A binder for this site on the YCII-related domain-containing protein from an Actinomycetes bacterium had to cover a chemically mixed surface, where helices and a neighboring sheet set methionine, proline and aromatic side chains among acidic ones. The problem was to bury the greasy patches without stranding the charges. Every structure and binding outcome here came from computation, not measurement.

Target sequence: MKFMLLIYGDESAAAHATPEQMQAEGAAYEVFTQSIVASGQFLDGDPFLPTSTATTVQVRDGRTETNEGPAVKSDPQLTAYYKVEAESPEAAAEMATRVPGVHYGSIEIRPVMTFD

Starting 67-residue minibinder: PLAPYLFRLYFFQLPKLRNEDDREKLREAIDRVFEALDGGASEEEIERRTDEFLDVFREAVRRRRRQ

Backbone model:
């Protein structure tokens, strides 16, 4: 089964992190990512730029509407994702507990629709 | 400034790179950025090392797309 692990956190915290904090967070993410690569569960993952760089587009009554910012203004913000393979929703939940950001943010687990 | 985002870019992208030389170059380049930050280097020196990291990163991505 495939899952998205959506990482929510305070994006402004990254802008104010000390070098020591950046290195510690990076090392923790390296450990986590390497663990799921080693188990064959890593499919993809990327951090996002700040939500101020987002663009939202919709068409209403034949008109294109374009707005700055995310479609959903969450607090905290969606800051990164992983796409993973896991045996079950319970296995994905256990994996999510190992994401560093789970301790100071939240990990939203979304099952990915697949057609095998 | 890009420095706070570089470590996330590095750690999320490292597993996607299959070329060991590219991974080692990225590690060396990011370490130089953190050394400058930790040592209280000038903003100009930090920016220079950030640009060097981004150049190494762009080459690694370009090489990945051809594999």
């Amino acid at each position: 089964m495939k899952f998205m692990l959506l990482i929510y956190g305070d994006e402004s915290a990254a802008a104010h992190a000390t070098p020591e904090q950046m290195q510690a967070e990076g090392a923790a993410y390296e450990v986590f990512t390497q663990s799921i690569v080693a188990s064959g569960q890593f499919l993809d993952g990327d951090p996002f730029l700040p939500t101020s760089t987002a663009t939202t587009v919709q068409v209403r009554d034949g008109r294109t509407e374009t707005n700055e910012g995310p479609a959903v203004k969450s607090d905290p913000q969606l800051t990164a994702y992983y796409k993973v393979e896991a045996e079950s929703p319970e296995a994905a939940a256990e994996m999510a507990t190992r994401v560093p950001g789970v301790h100071y943010g939240s990990i939203e687990i979304r099952p990915v629709m697949t057609f095998d | 400034p890009l420095a706070p985002y570089l470590f996330r870019l590095y750690f999320f992208q490292l597993p996607k790179l299959r070329n060991e030389d590219d991974r080692e170059k990225l590690r060396e380049a990011i370490d130089r950025v953190f050394e400058a930050l930790d040592g209280g280097a000038s903003e100009e020196e930090i920016e220079r090392r950030t640009d060097e990291f981004l150049d190494v990163f762009r080459e690694a991505v370009r090489r990945r797309r051809r594999q």

The binder's first helix supplied most of the starting interface. Each mutant was compared with the parent, the best design up to that point.

## R8G+K16A

The predicted verdict on R8G+K16A was reduced binding, with no reliable pose. Binder Arg8 had rested on target Pro47. Binder Lys16 had packed on target Phe42, formed salt bridges to Asp44 and Asp46, and hydrogen-bonded to the Gly45 backbone. Alanine cannot make those polar bonds and glycine weakens helices, so either replacement could have been responsible.

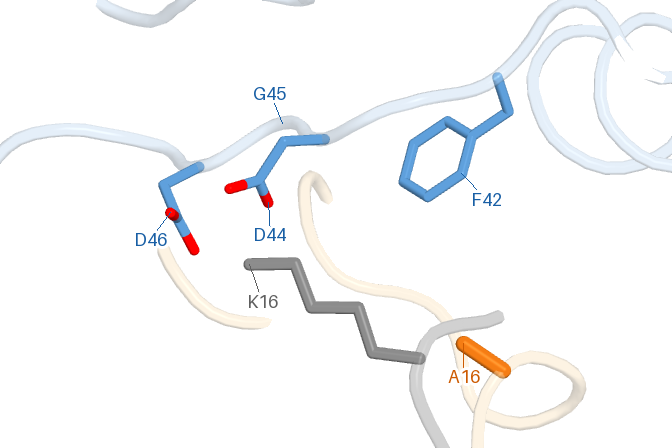
K16A laid onto the parent's pose near target Phe42, Asp44, Gly45 and Asp46, with the old side chain gray, the new one orange and target residues blue. Each close-up shows one of several predicted models, with close polar atoms joined by dashes; the text goes by what most predictions agree on, which may be fewer bonds.

## P4D+L14F+R27L

P4D+L14F+R27L yielded a binder predicted to grip less firmly than the parent, and its placement was uncertain. Of the replaced residues, only Pro4 had really packed on the target, at Ala14 and Ala15. A carboxylate may have suited that nonpolar spot poorly, though its effect was not isolated.

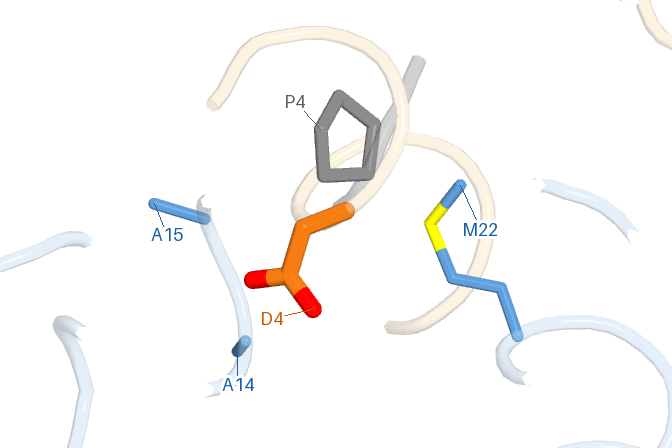
P4D beside target Ala14, Ala15 and Met22.

## P15Q+L37R+D38F

Modelled binding was about unaltered by P15Q+L37R+D38F. Binder Gln15 kept proline's contact with target Thr33 but lost Val37 and Phe42. On the binder's second helix, Arg37 traded packing on target Pro19 for a hydrogen bond to the Ala14 backbone, while Phe38 covered target Thr18, Pro19 and Met22. Gains and losses may have cancelled.

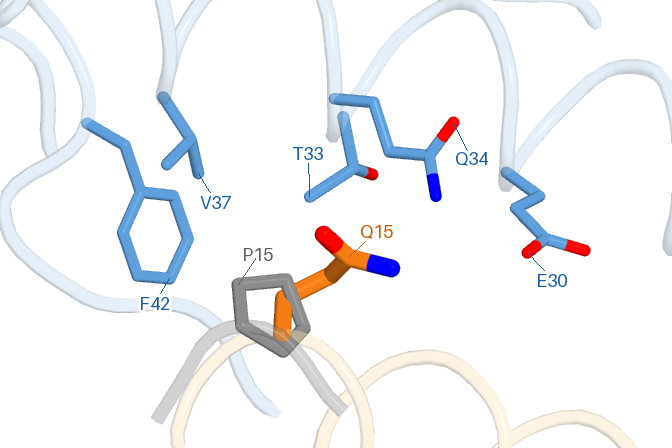
P15Q near target Thr33, Val37 and Phe42.

## F7V+F12I+L37M

F7V+F12I+L37M was roughly affinity-neutral in the prediction. Binder Val7 lost contact with target Met22, which binder Met37 now reached. Binder Ile12 gave up target Tyr29 and Ala80 but stayed on Gly45, Asp46, Pro47 and Tyr82, suggesting that this patch did not require an aromatic ring.

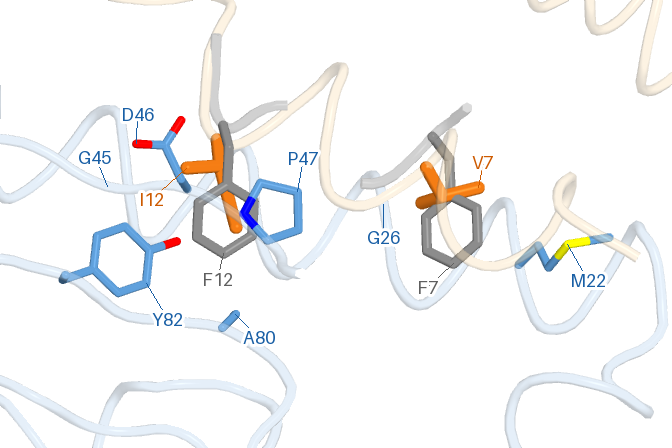
F12I and F7V with target Met22, Gly45, Pro47 and Tyr82.

## F11W+R27M

With F11W+R27M, the computed hold on the target was essentially unchanged. Binder Trp11 lay on target Gly26 and Glu30 as phenylalanine had, so the larger ring found no new partner. Binder position 27 made no lasting contact before or after.

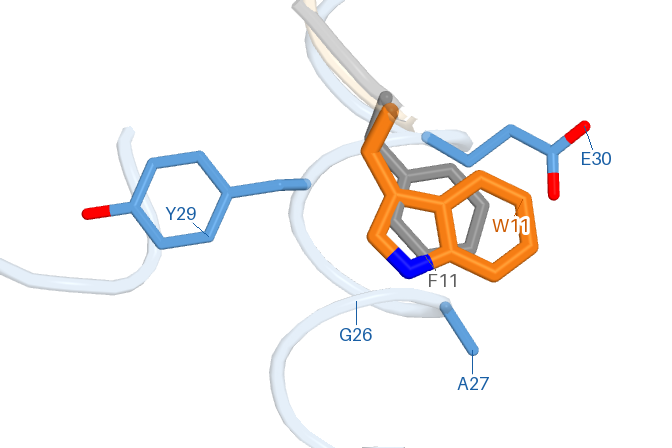
F11W over target Gly26 and Glu30.

## F11K

F11K performed worse than the parent in the model and had no dependable pose. Binder Phe11 had covered target Gly26, where the lack of a side chain exposes the helix surface. Lysine might have paired with target Glu30, but nonpolar cover apparently mattered more.

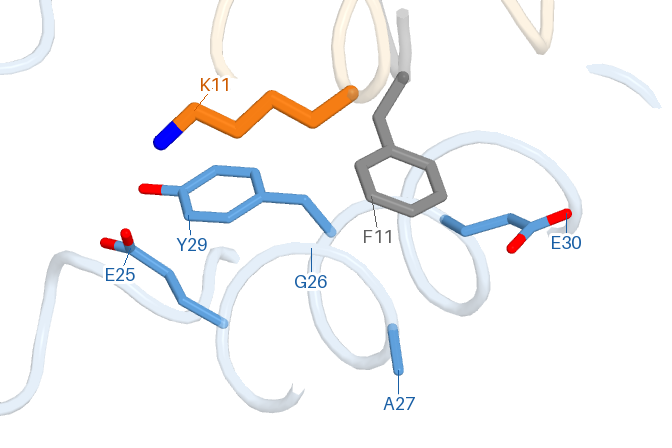
F11K near target Glu25, Gly26 and Glu30.

## D55E

For D55E, the predicted verdict was little change in binding. This position on the binder's third helix kept its charge and had no stable target contact with either side chain.

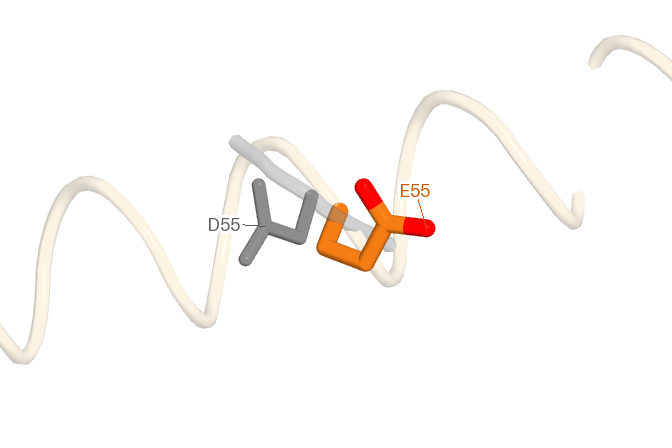
D55E, with no target residue close enough to draw.

## Y5L+K16E+R27K

Y5L+K16E+R27K gave a looser predicted grip and no trustworthy pose. Binder Tyr5 had packed on target Pro50, whereas Arg27 had no regular partner. Reversing the charge at binder position 16, opposite target Asp44 and Asp46, probably turned attraction into repulsion, although losing the tyrosine may also have contributed.

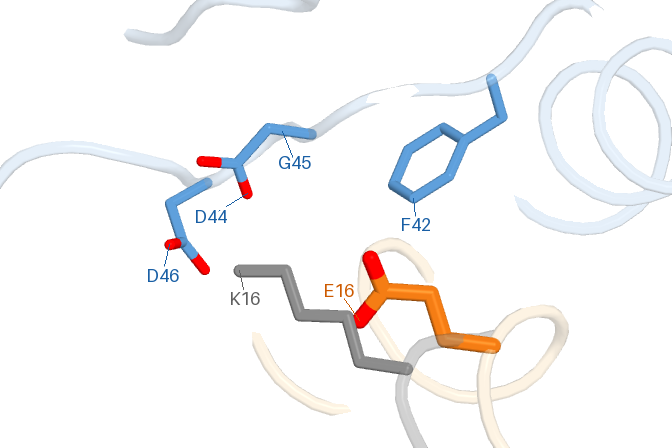
K16E facing target Asp44 and Asp46.

## F7E+L9S+F11Q

The model reported impaired binding for F7E+L9S+F11Q and could not place it with confidence. Binder Phe7 had covered target Met22, Phe11 had covered Gly26 and Glu30, and Leu9 had grazed Pro47. Making all three polar likely removed too much hydrophobic surface.

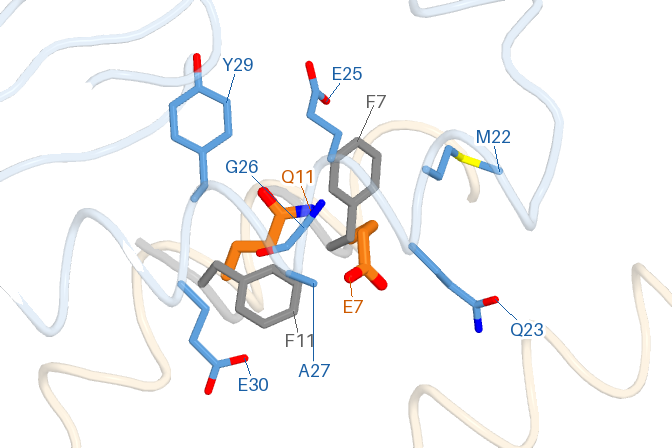
F11Q and F7E near target Met22, Gly26 and Glu30.

## F7Y

F7Y was computed to be about affinity-neutral. Binder Tyr7 kept the packing on target Met22 and added Gln23, so the extra hydroxyl seemed tolerated without being useful.

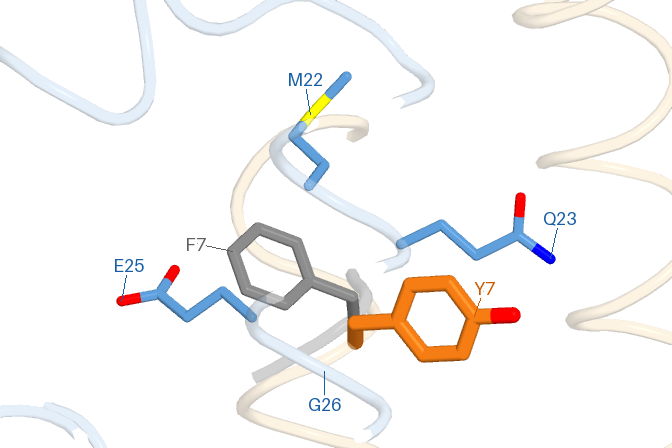
F7Y beside target Met22 and Gln23.

## Y10F+F11V+P15A

With Y10F+F11V+P15A, the predicted hold tightened, and this mutant became the parent. Binder Phe10 gained packing on target Glu30, and Val11 sat against target Tyr29, Glu30 and Thr33. Binder Ala15 kept only target Phe42, and binder Gln13 lost its hydrogen bond to target Asp46. Smaller side chains and removal of a mid-helix proline may have let the helix seat better, but no single replacement could be credited.

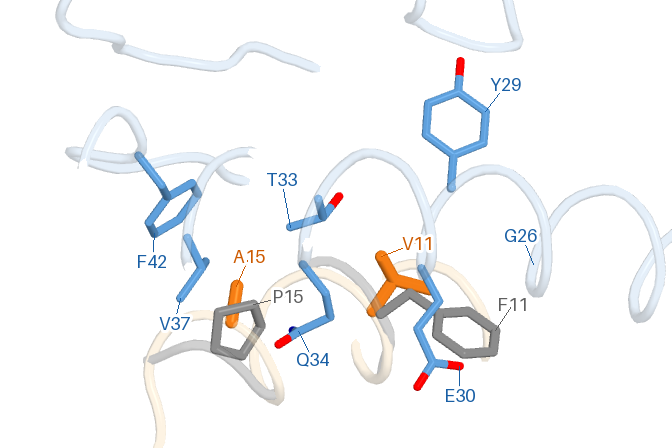
F11V and P15A with target Tyr29, Glu30, Thr33 and Phe42.

## R8Y+L9G

R8Y+L9G fared worse than the new parent in the prediction, with no settled pose. Binder Arg8 had packed on target Pro47, and Leu9 had brushed it. A rigid ring may have crowded the interface, or glycine may have destabilized the helix.

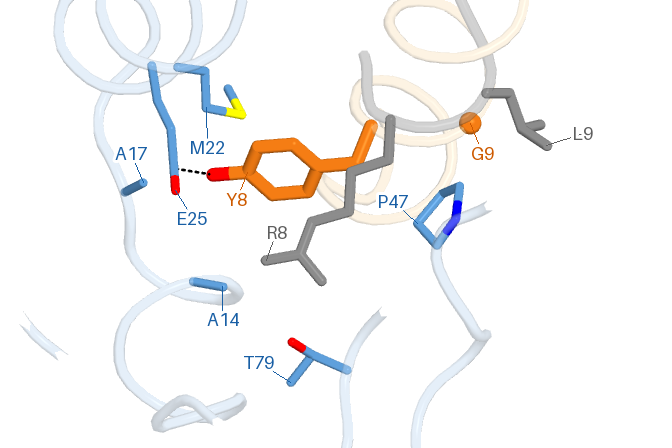
R8Y and L9G near target Met22, Glu25 and Pro47.

## A15Y+F34W+D38V

The computed verdict on A15Y+F34W+D38V was reduced binding. Binder Tyr15 left target Phe42 for Thr33, Gln34 and Val37. Binder Trp34 added target Pro19 to its Gln23 contact, while Val38 made no lasting contact. The bulkier rings reached more residues but perhaps held the helices away from their best fit.

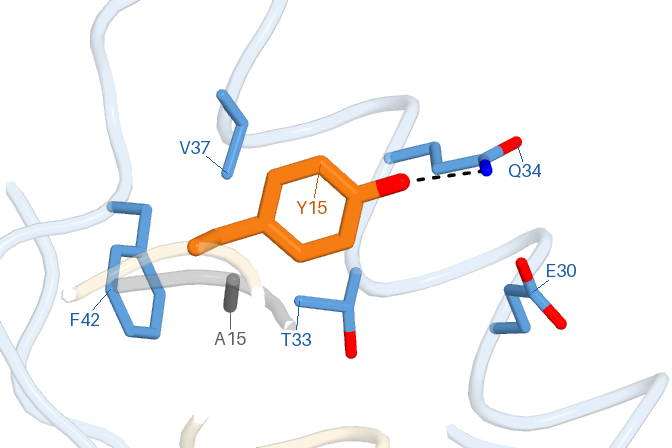
A15Y near target Thr33, Gln34, Val37 and Phe42.

## A3W+P4Y+R8K

A3W+P4Y+R8K was predicted to grip about as firmly as the parent. Binder Trp3 packed on target Met22, Tyr4 added target Ala14 to its Met22 contact, and Lys8 stayed on target Pro47. Extra aromatic surface near the binder's N-terminus brought no evident benefit.

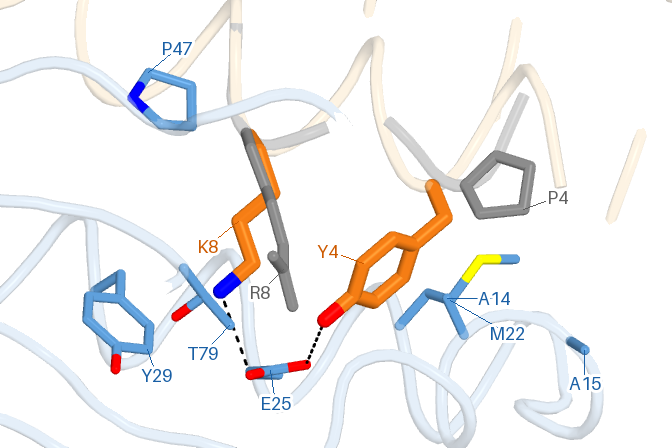
P4Y and R8K with target Ala14, Met22 and Pro47.

## R8L+F34M

Modelled binding improved with R8L+F34M, which became the parent. Binder Leu8 packed on target Tyr29, where arginine had touched Pro47, and binder Met34 reached target Met22 as well as Gln23. Leucine against a ring and a flexible methionine against the target helix plausibly gave a closer nonpolar fit, though neither was tested alone.

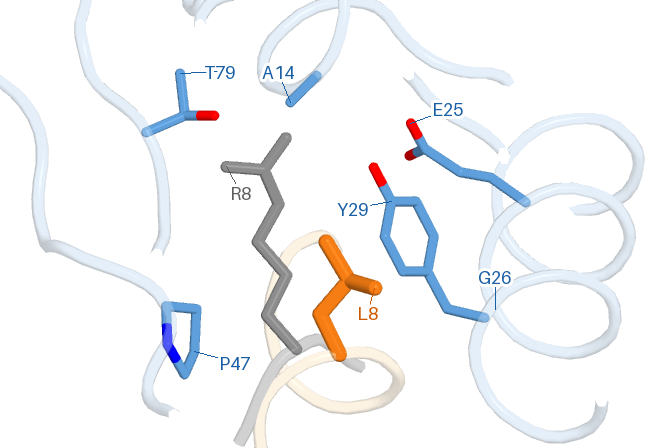
R8L near target Tyr29 and Pro47.

## L14T

L14T was close to affinity-neutral in the model. Binder Leu14 had only skimmed target Glu30 and Gln34, and threonine skimmed just Gln34. Binder Val11 shifted contact from target Gly26 to Thr33. Position 14 appeared peripheral.

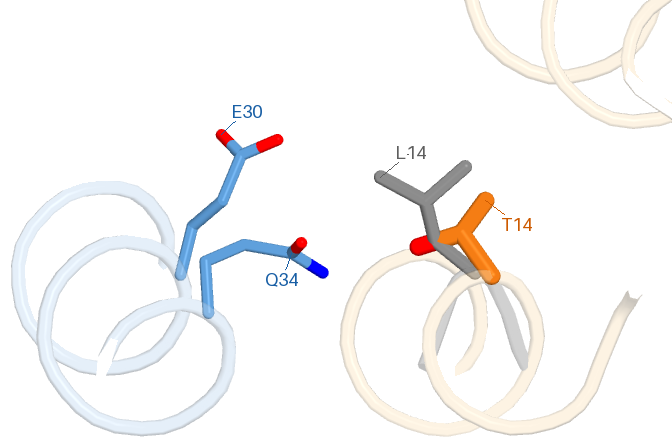
L14T beside target Glu30 and Gln34.

## F12W+L37M

With F12W+L37M, the predicted hold loosened sharply. Binder Trp12 kept phenylalanine's contacts, added target Tyr29 and Ala80, and hydrogen-bonded to the target's Tyr81 backbone. Binder Met37 moved from target Pro19 to Met22. These contacts did not explain the loss. Since L37M had appeared in a neutral mutant, an oversized Trp12 was the likelier cause.

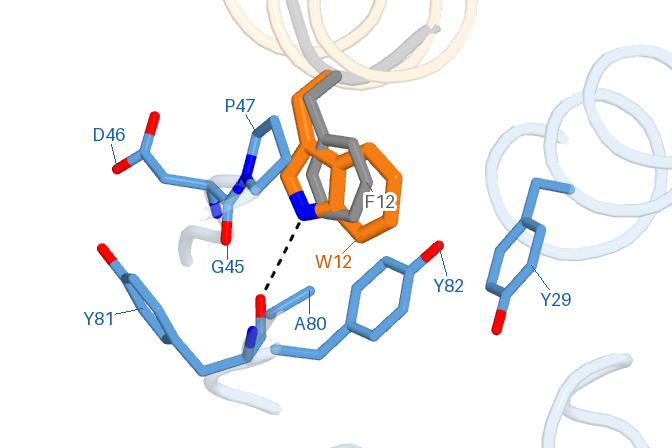
F12W among target Tyr29, Pro47, Tyr81 and Tyr82.

## D38F

D38F performed far better than the parent in the prediction and was carried forward. Binder Asp38 had hardly reached target Pro19, whereas phenylalanine packed on Pro19, Glu20 and Gln23. The ring probably buried the proline while removing a negative charge near Glu20. Its earlier neutral showing had come in a different parent, alongside P15Q and L37R, which may have masked the benefit.

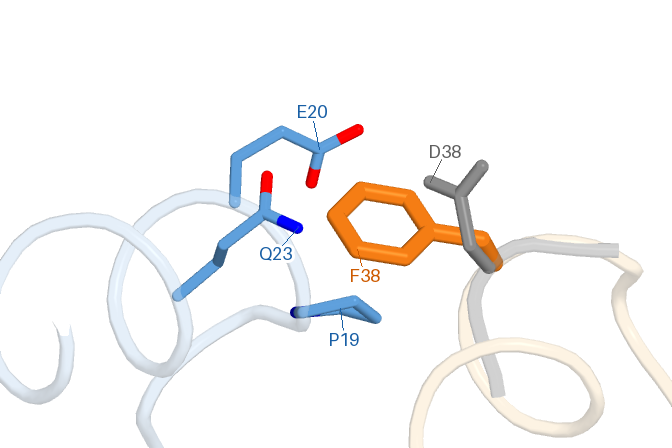
D38F against target Pro19, Glu20 and Gln23.

## F7Y+L37V

The predicted verdict on F7Y+L37V was reduced binding. Binder Tyr7 kept target Gln23 and Gly26 and gained a hydrogen bond to Glu30, but the shorter binder Val37 lost target Met22, retaining only Pro19. F7Y alone had been neutral in an earlier parent, which pointed tentatively to the valine.

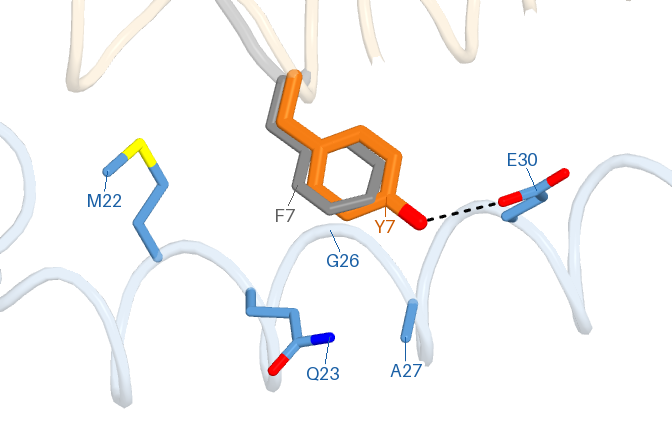
F7Y near target Gln23, Gly26 and Glu30.

## What the predictions favored

The best design combined R8L+Y10F+F11V+P15A+F34M+D38F. It had a confidently modelled interface and was predicted to bind far better than the start.

Final sequence: PLAPYLFLLFVFQLAKLRNEDDREKLREAIDRVMEALFGGASEEEIERRTDEFLDVFREAVRRRRRQ

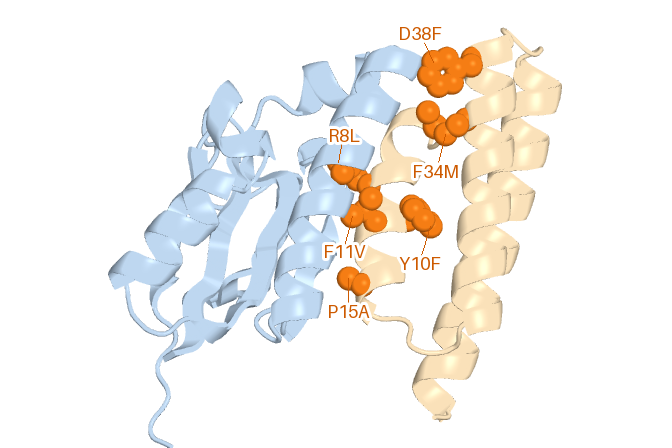
The final complex, with the target pale blue, the binder pale orange and side chains that differ from the start as orange spheres.

The predictions favored nonpolar side chains of modest size along the binder's first helix: Leu8 and Val11 against target Tyr29, Ala15 against Phe42, and phenylalanine at 12 on Gly45, Asp46, Pro47 and Tyr82. Binder Phe7 covered target Gln23 and Gly26, and Lys16 supplied the positive charge for target Asp44 and Asp46. On the second helix, the models favored hydrophobic Met34, Leu37 and especially Phe38 around target Pro19, Met22 and Gln23, while binder Arg27 ended up paired with target Glu30.

The clearest thing to avoid was lysine at binder position 11. Judging from combined replacements, the predictions also disfavored losing Lys16, glycine in the first helix, tryptophan at 12, tyrosine at 15 and valine at 37.